# Shaping an antibody against a DNA-binding protein

The target is a DNA-binding protein with this sequence: MEGNLPPIDLLNAPPVMPWRQFADWIRMNDEHDVVWGWIRNGYIPSHKVGKYVMVNVALLVKQLMEKEWDS

The starting antibody Fv, with each chain numbered sequentially, is: VH: QVQLVESGPEMRKPGESLKISCKTSGYIFKYDRIAWVRQLPGKGLQWMGIIQPSNSVTRYHPSVQGHVTMSTDSSLTTAYLQWSSLKASDTGIYYCAREASGGEESGILESWGQGTLVTVSS VL: DIQLTQSPDSLAVSLGERATINCKSSQSLYVPNLDDNILAWYQHKSGQPPKLLFFWASERGSGVSDRFSGSGSGTDFTLTIDNLQAEDVALYYCQHENNGIVNFGQGTKLEIK

Structure prediction before any mutation:
């Protein structure tokens, strides 16, 4: 029972999240340092809003939906 | 209210084992990382490492890798720091600290224990 | 791999005066996509645990007096204490996180002259 994560709900996701909440939401609760690395290297869309680092979930979802695989 | 309460002072001889504890309360233990920071005599603060309680994933500073072990017990909401074989150079004060849980940058330590004095001498 | 060097190692300042403590990093702490610097300051008074003063170089921690300020960018950072009070006697440390490893500067001892 412990370790079961809720399903990711892309249709009802908040448009922005504090970065630790985002890490939890994508089932990386135990790997916050990895998600921090993505943010610091600019691999996912994020912005500092006041003192908090926010992930732009709306933009990230849009980018992921538009990705195409090489043929 | 977030509290971290560390175990009392310890006196040991070189080669002996030791396990000190950091009892936490006032937050959800399994989600927030716990760091250990020490101050050796005549030295500044040294971050020793950090542990994620939910999965025991641990990061050690290279200077202490292999010398200490961090662990947790979620049922007791307690973090531990232990040595299998103490050295005289381990004499110092050992703090536990909870990493900030919001949108702050990684590695920020907001809540601290009172410190455990460890004395290792013949 | 990032080294933090504080200056001075110690200083004595008269009550009511300004104390200035510097922290220099071996590499830039600026994160372009966040437009800020990953740098924190801590106060460590004798007989007490360390206390967070600033993060993001200049963002004030909880319960930190207005007399304190943090500033700087890139490789050079400053902690300033205005109107020095006796309770400000402490060791002061800058801190940076890189790739999951945290390092402190060597510390600066502040005393009353």
């Amino acid at each position: 029972m412990e370790g079961n994560l809720p399903p990711i709900d892309l249709l009802n996701a908040p448009p922005v999240m504090p970065w630790r909440q985002f890490a939890d939401w994508i089932r990386m609760n135990d790997e916050h340092d990895v998600v921090w690395g993505w943010i610091r290297n600019g691999y996912i869309p994020s912005h500092k809003v006041g003192k908090y680092v926010m992930v732009n979930v709306a933009l990230l979802v849009k980018q992921l939906m538009e990705k195409e695989w090489d043929s | 209210q977030v509290q971290l309460v560390e175990s009392g002072p310890e006196m040991r001889k070189p080669g002996e084992s030791l396990k000190i504890s950091c009892k936490t309360s006032g937050y959800i233990f399994k989600y927030d990382r716990i760091a250990w920071v020490r101050q050796l005599p005549g030295k500044g603060l040294q971050w020793m490492g950090i542990i994620q309680p939910s999965n025991s994933v641990t990061r050690y500073h290279p200077s202490v890798q292999g010398h200490v072990t961090m662990s947790t017990d979620s049922s007791l909401t307690t973090a531990y720091l232990q040595w299998s074989s103490l050295k005289a150079s381990d004499t110092g004060i050992y703090y536990c600290a909870r990493e900030a849980s919001g949108g702050e940058e990684s590695g920020i330590l907001e809540s601290w224990g009172q410190g455990t004095l460890v004395t290792v001498s013949s | 791999d990032i080294q933090l060097t504080q200056s001075p190692d110690s200083l004595a300042v008269s009550l009511g005066e300004r104390a200035t403590i510097n922290c220099k990093s071996s590499q830039s702490l600026y994160v372009p996509n966040l437009d800020d610097n990953i740098l924190a300051w801590y106060q460590h008074k004798s007989g007490q645990p360390p206390k967070l003063l600033f993060f993001w170089a200049s963002e004030r921690g909880s319960g930190v007096s207005d007399r304190f300020s943090g500033s700087g960018s890139g490789t050079d950072f400053t902690l300033t204490i205005d109107n020095l009070q006796a309770e400000d006697v402490a060791l002061y440390y800058c801190q940076h996180e890189n790739n999951g490893i945290v390092n402190f500067g060597q510390g600066t001892k502040l005393e009353i002259k």

All structures and outcomes here come from computation, not from experiment.

Round 1. With light L34→H included, the binder is predicted to track the starting design closely. In the first light-chain loop, L34 rests against the target's I39, S46, H47 and V53. Histidine gives up I39 but keeps the others, adding hydrogen bonds to S46 and the K48 backbone. Elsewhere, heavy A100 and G102 lose backbone hydrogen bonds to the target's R20. The gains and losses seem to cancel, and leucine stays.

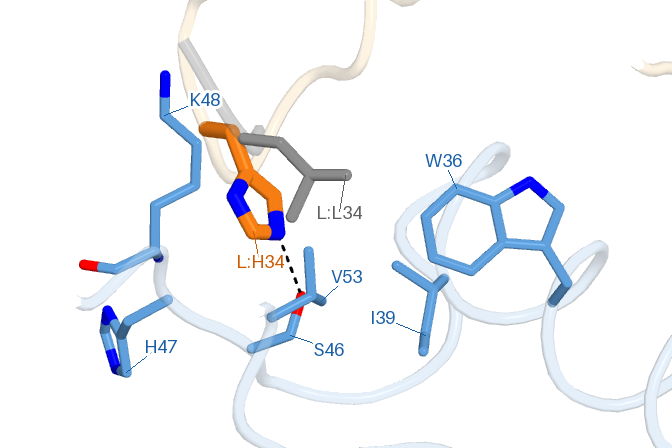
Light L34→H near the target's I39, S46, H47, K48 and V53, with the old side chain gray, the new one orange and target residues blue. Throughout, dashed lines are the polar contacts of just the one model drawn; the text follows the consensus of the predictions, so the two can differ.

Round 2. If heavy S106→P were made, binding would probably improve. Serine and proline both lie against the target's helical tryptophans, W19 and W36, and light E97 actually loses a hydrogen bond to W36. No new contact explains the gain, but proline's nonpolar ring may suit these aromatic surfaces better while stiffening the third heavy-chain loop. This design becomes the current lead.

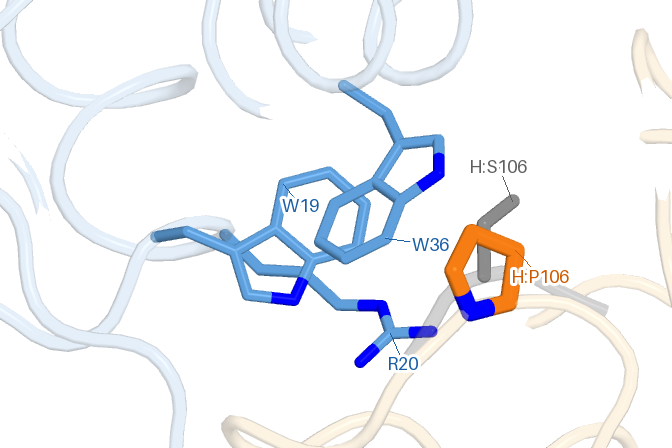
Heavy S106→P beside the target's W19, R20 and W36.

Round 3. Swapped into the current lead, light L34→G sharply impairs predicted binding. Glycine has no side chain to reach the target's I39, S46, H47 and V53, and it only grazes K48. Neighboring light N33 also loses its hydrogen bond to the I39 backbone. This patch apparently needs filling, so leucine remains.

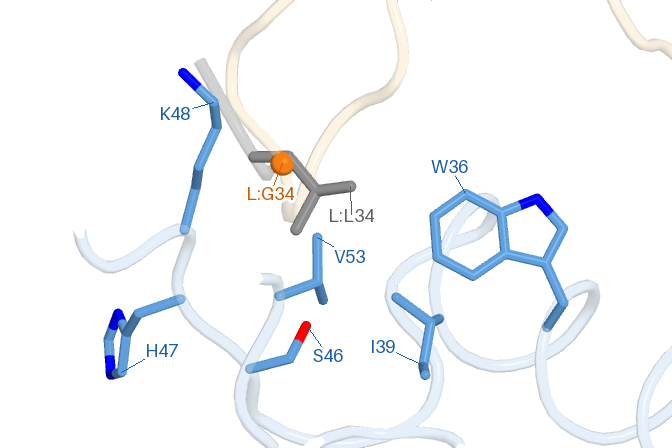
Light L34→G with the target's I39, S46, H47, K48 and V53.

Round 4. Light N98→F likely leaves binding on par with the current lead. In the third light-chain loop, asparagine hydrogen-bonds to the target's R40, whereas phenylalanine leans against it. Arginine can partner with polar groups and aromatic rings alike, which may make this an even trade. The replacement is not kept.

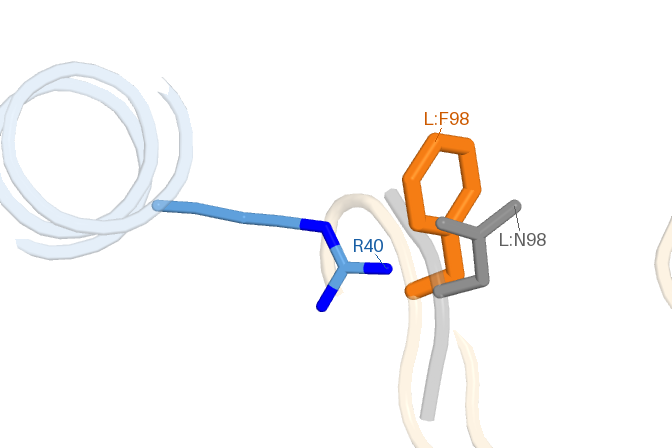
Light N98→F next to the target's R40.

Round 5. A binder carrying light E59→D is expected to match the current lead. This glutamate, in the second light-chain loop, forms a salt bridge with the target's K48 and touches K51. The shorter aspartate holds only the bridge, and heavy S54 and N55 each lose a hydrogen bond to the target's D30. These losses seem to cost little, but the lead is unchanged.

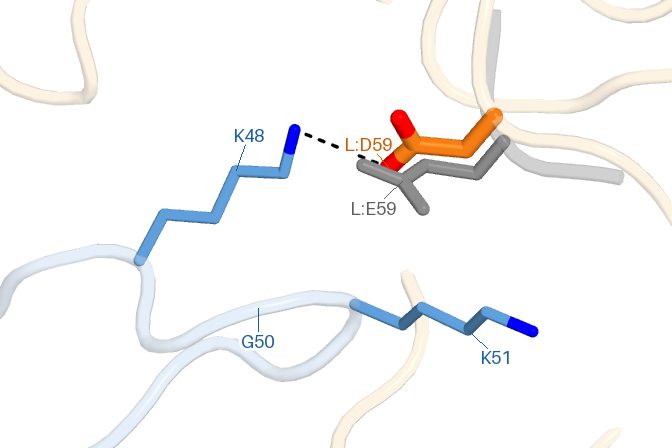
Light E59→D near the target's K48, G50 and K51.

Round 6. Making light L34→Y would probably compromise binding severely. Leucine fits against the target's I39, S46, H47 and V53, but with tyrosine the complex cannot be modelled reliably, so its contacts are unknown. Since histidine is tolerated and glycine is not, a reasonable inference is that the site wants a medium-sized side chain and tyrosine is too long. Leucine stays.

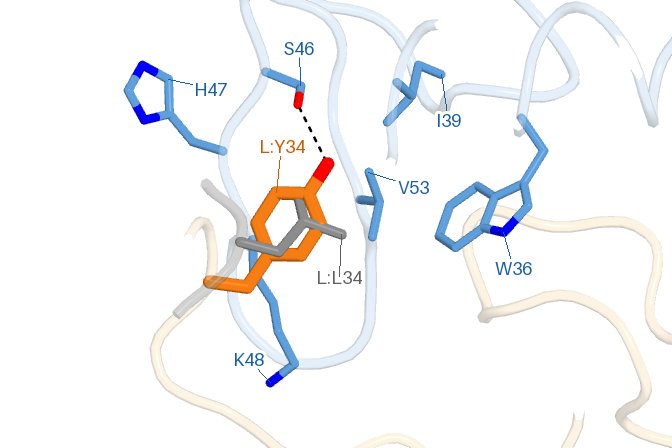
Light L34→Y with the target's I39, S46, H47, K48 and V53.

Round 7. Introduced into the current lead, light N98→D does not noticeably alter predicted binding. The hydrogen bond to the target's R40 becomes a salt bridge, while heavy S54 and N55 lose hydrogen bonds to its D30. Amide, aromatic and acidic side chains now all fare alike, suggesting that this position is not selective. Asparagine is retained.

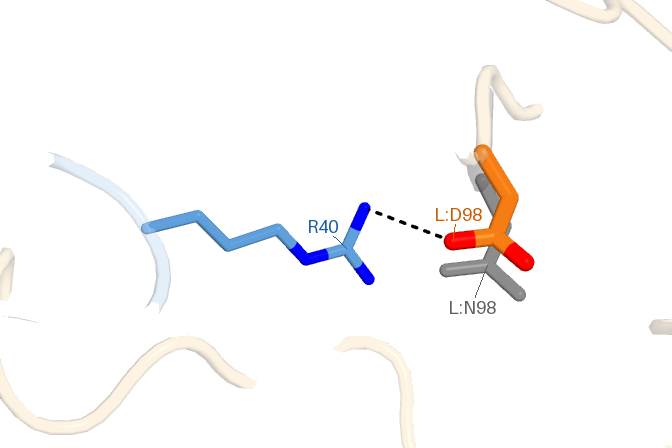
Light N98→D next to the target's R40.

Round 8. With heavy P106→W, the binder is likely looser than the current lead. Tryptophan meets the same target residues, W19 and W36, but heavy S54, N55 and A100 lose hydrogen bonds to the target's D30 and R20, even as a few contacts appear elsewhere. Proline outperforms both a smaller and a larger residue, so its compact shape or rigidity probably matters. It stays.

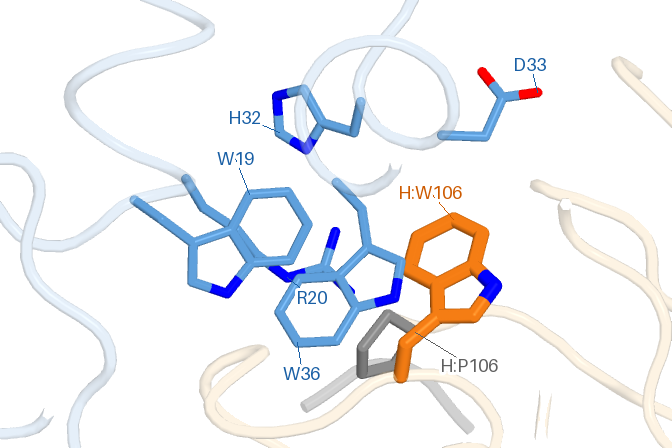
Heavy P106→W among the target's W19, R20, D33 and W36.

Round 9. As long as heavy E105→P is included, the binder is predicted to outbind the current lead. Glutamate lies against the target's W36 with no salt bridge to use its charge. Proline keeps that contact, and heavy G102 gains a backbone-to-backbone hydrogen bond with the target's R20. A second proline plausibly steadies the loop while offering W36 a less polar surface. The replacement is carried forward.

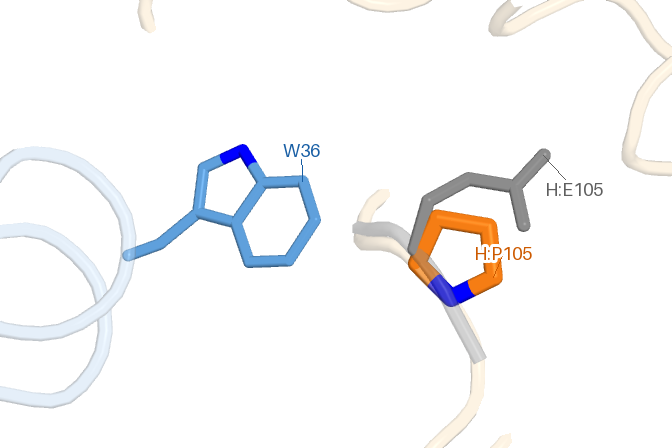
Heavy E105→P against the target's W36.

Round 10. If heavy G103→A and heavy E104→L were made together, binding would probably be stronger. Alanine preserves glycine's backbone pairing with the target's V53 and adds contact with P18 and Y52. Leucine keeps glutamate's Y52 contact and backbone hydrogen bond to W19, drops the one to R20, and reaches K51. Nearby backbone bonds also shift from R20 toward W19. Added nonpolar contact along the target's strands may explain the gain, though neither replacement can be credited alone. Both join the current lead.

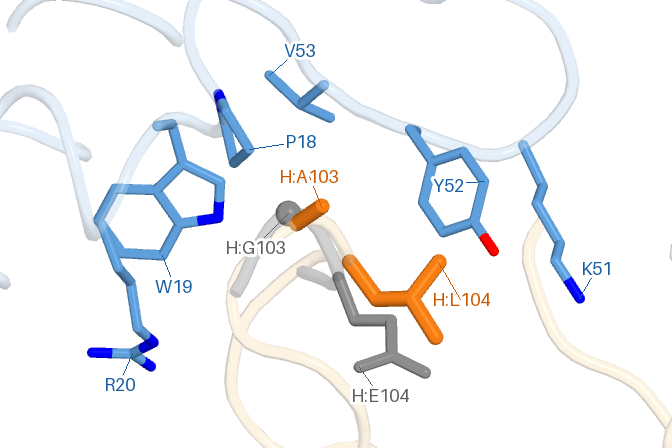
Heavy G103→A and E104→L with the target's P18, W19, R20, K51, Y52 and V53.

Round 11. Placed in the current lead, heavy K30→E leaves predicted binding about the same. Neither residue makes lasting contact with the target from this spot in the first heavy-chain loop, which is probably why reversing the charge matters so little. Lysine remains.

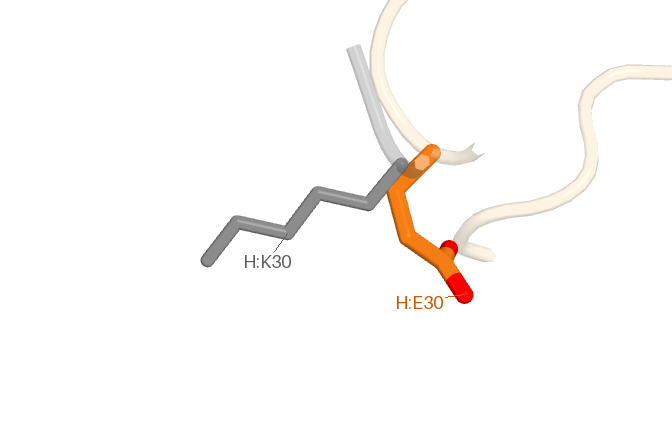
Heavy K30→E, with no target residue close enough to draw.

Round 12. Combining heavy A103→F with light D36→S likely gives a looser binder than the current lead. Phenylalanine keeps alanine's contacts with the target's P18, Y52 and V53. Serine still touches the target's K48 but loses aspartate's salt bridge, although light E59 forms one instead. The lost charge, the added bulk or both could be responsible. Neither replacement is kept.

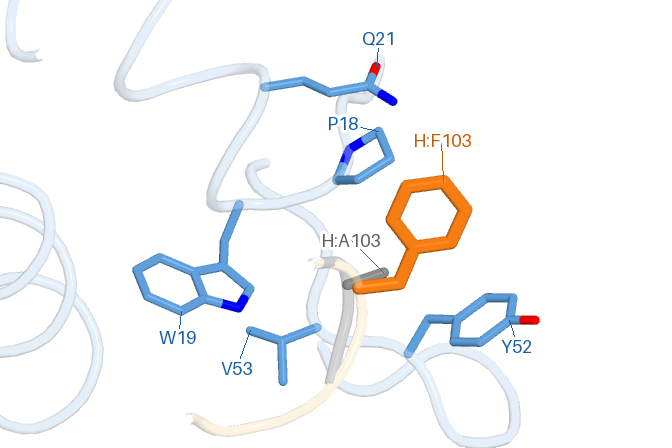
Heavy A103→F near the target's P18, W19, Y52 and V53.

Round 13. With heavy Y31→D in place, predicted binding stays close to that of the current lead. Like its neighbor at position 30, this residue has no consistent target partner before or after. Heavy G102 loses a backbone hydrogen bond to the target's W19, with little apparent effect. Tyrosine stays.

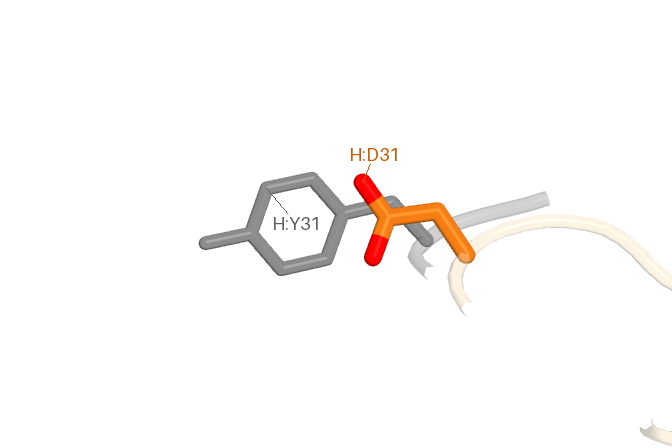
Heavy Y31→D, with no target residue near enough to show.

Round 14. Were light I38→L made, binding would probably be much the same. Both side chains sit against the target's W36 from the first light-chain loop. They share size and hydrophobicity, and the contact seems indifferent to where they branch. Isoleucine is retained.

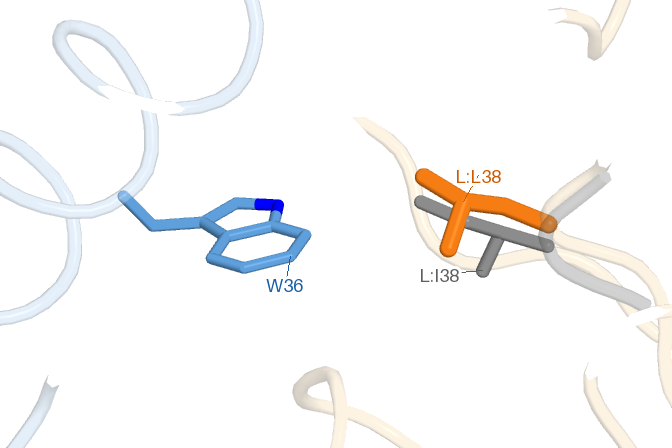
Light I38→L against the target's W36.

Round 15. Swapped into the current lead, heavy E99→T weakens predicted binding. Glutamate, at the start of the third heavy-chain loop, forms a salt bridge with the target's R20, while the short, neutral threonine makes no lasting target contact. Heavy A100 and S101 gain backbone hydrogen bonds to R20, but amid other shifts these apparently cannot make up for the charge pair. Glutamate stays.

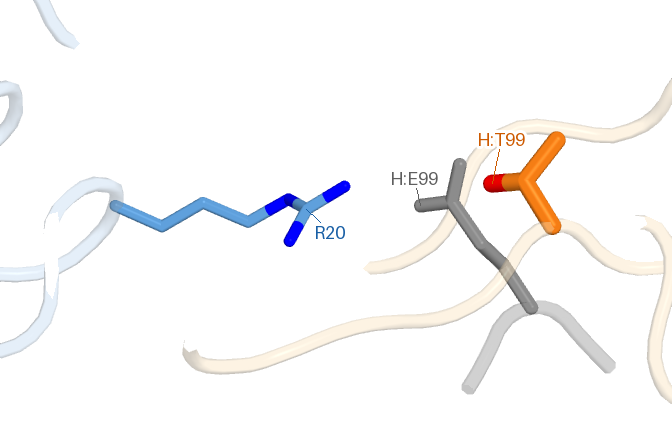
Heavy E99→T near the target's R20.

Round 16. Light N99→D likely leaves the binder level with the current lead. Both residues only brush the target's R40, so the new negative charge seems too peripheral to help. The replacement is not adopted.

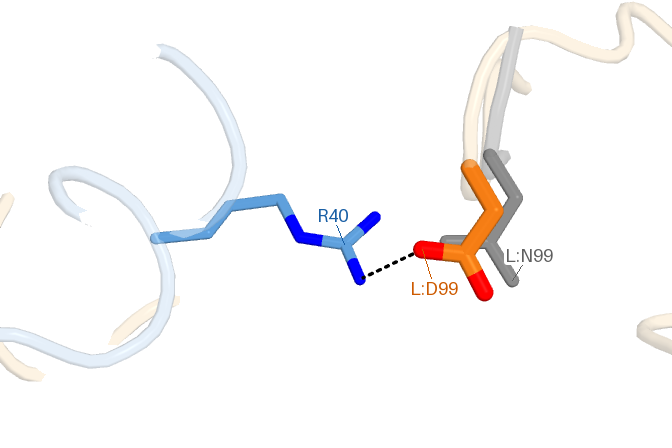
Light N99→D near the target's R40.

The best design overall comes from round 10 and carries heavy G103→A, E104→L, E105→P and S106→P. It is predicted to bind far better than the starting antibody, with a confidently modelled interface.

Its sequence is: VH: QVQLVESGPEMRKPGESLKISCKTSGYIFKYDRIAWVRQLPGKGLQWMGIIQPSNSVTRYHPSVQGHVTMSTDSSLTTAYLQWSSLKASDTGIYYCAREASGALPPGILESWGQGTLVTVSS VL: DIQLTQSPDSLAVSLGERATINCKSSQSLYVPNLDDNILAWYQHKSGQPPKLLFFWASERGSGVSDRFSGSGSGTDFTLTIDNLQAEDVALYYCQHENNGIVNFGQGTKLEIK

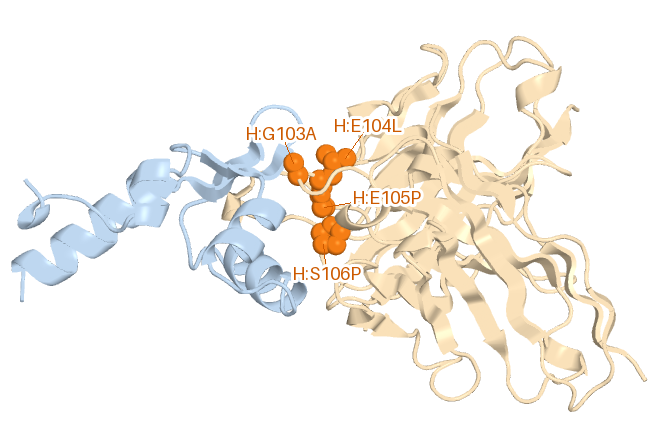
The whole final complex, with the target pale blue, the binder pale orange and side chains that differ from the start as orange spheres.

What does this target want from a binder? Above all, the predictions favor a compact, nonpolar stretch in the third heavy-chain loop. Prolines at heavy 105 and 106 cover the target's W36 and W19. Alanine and leucine at heavy 103 and 104, favored as a pair, meet its P18, K51 and Y52, while the loop's backbone hydrogen-bonds to W19, R20 and V53. Around this core, the predictions favor glutamate at heavy 99 for the target's R20, and a medium-sized residue, leucine or histidine, at light 34 against its H47 and V53.

They disfavor glycine or tyrosine at light 34, tryptophan at heavy 106, losing the charge at heavy 99, and combining phenylalanine at heavy 103 with serine at light 36. Light 38 and 59 accept the conservative replacements tried. Changes at light 98 and 99 beside the target's R40, or at heavy 30 and 31 away from the interface, bring no predicted gain.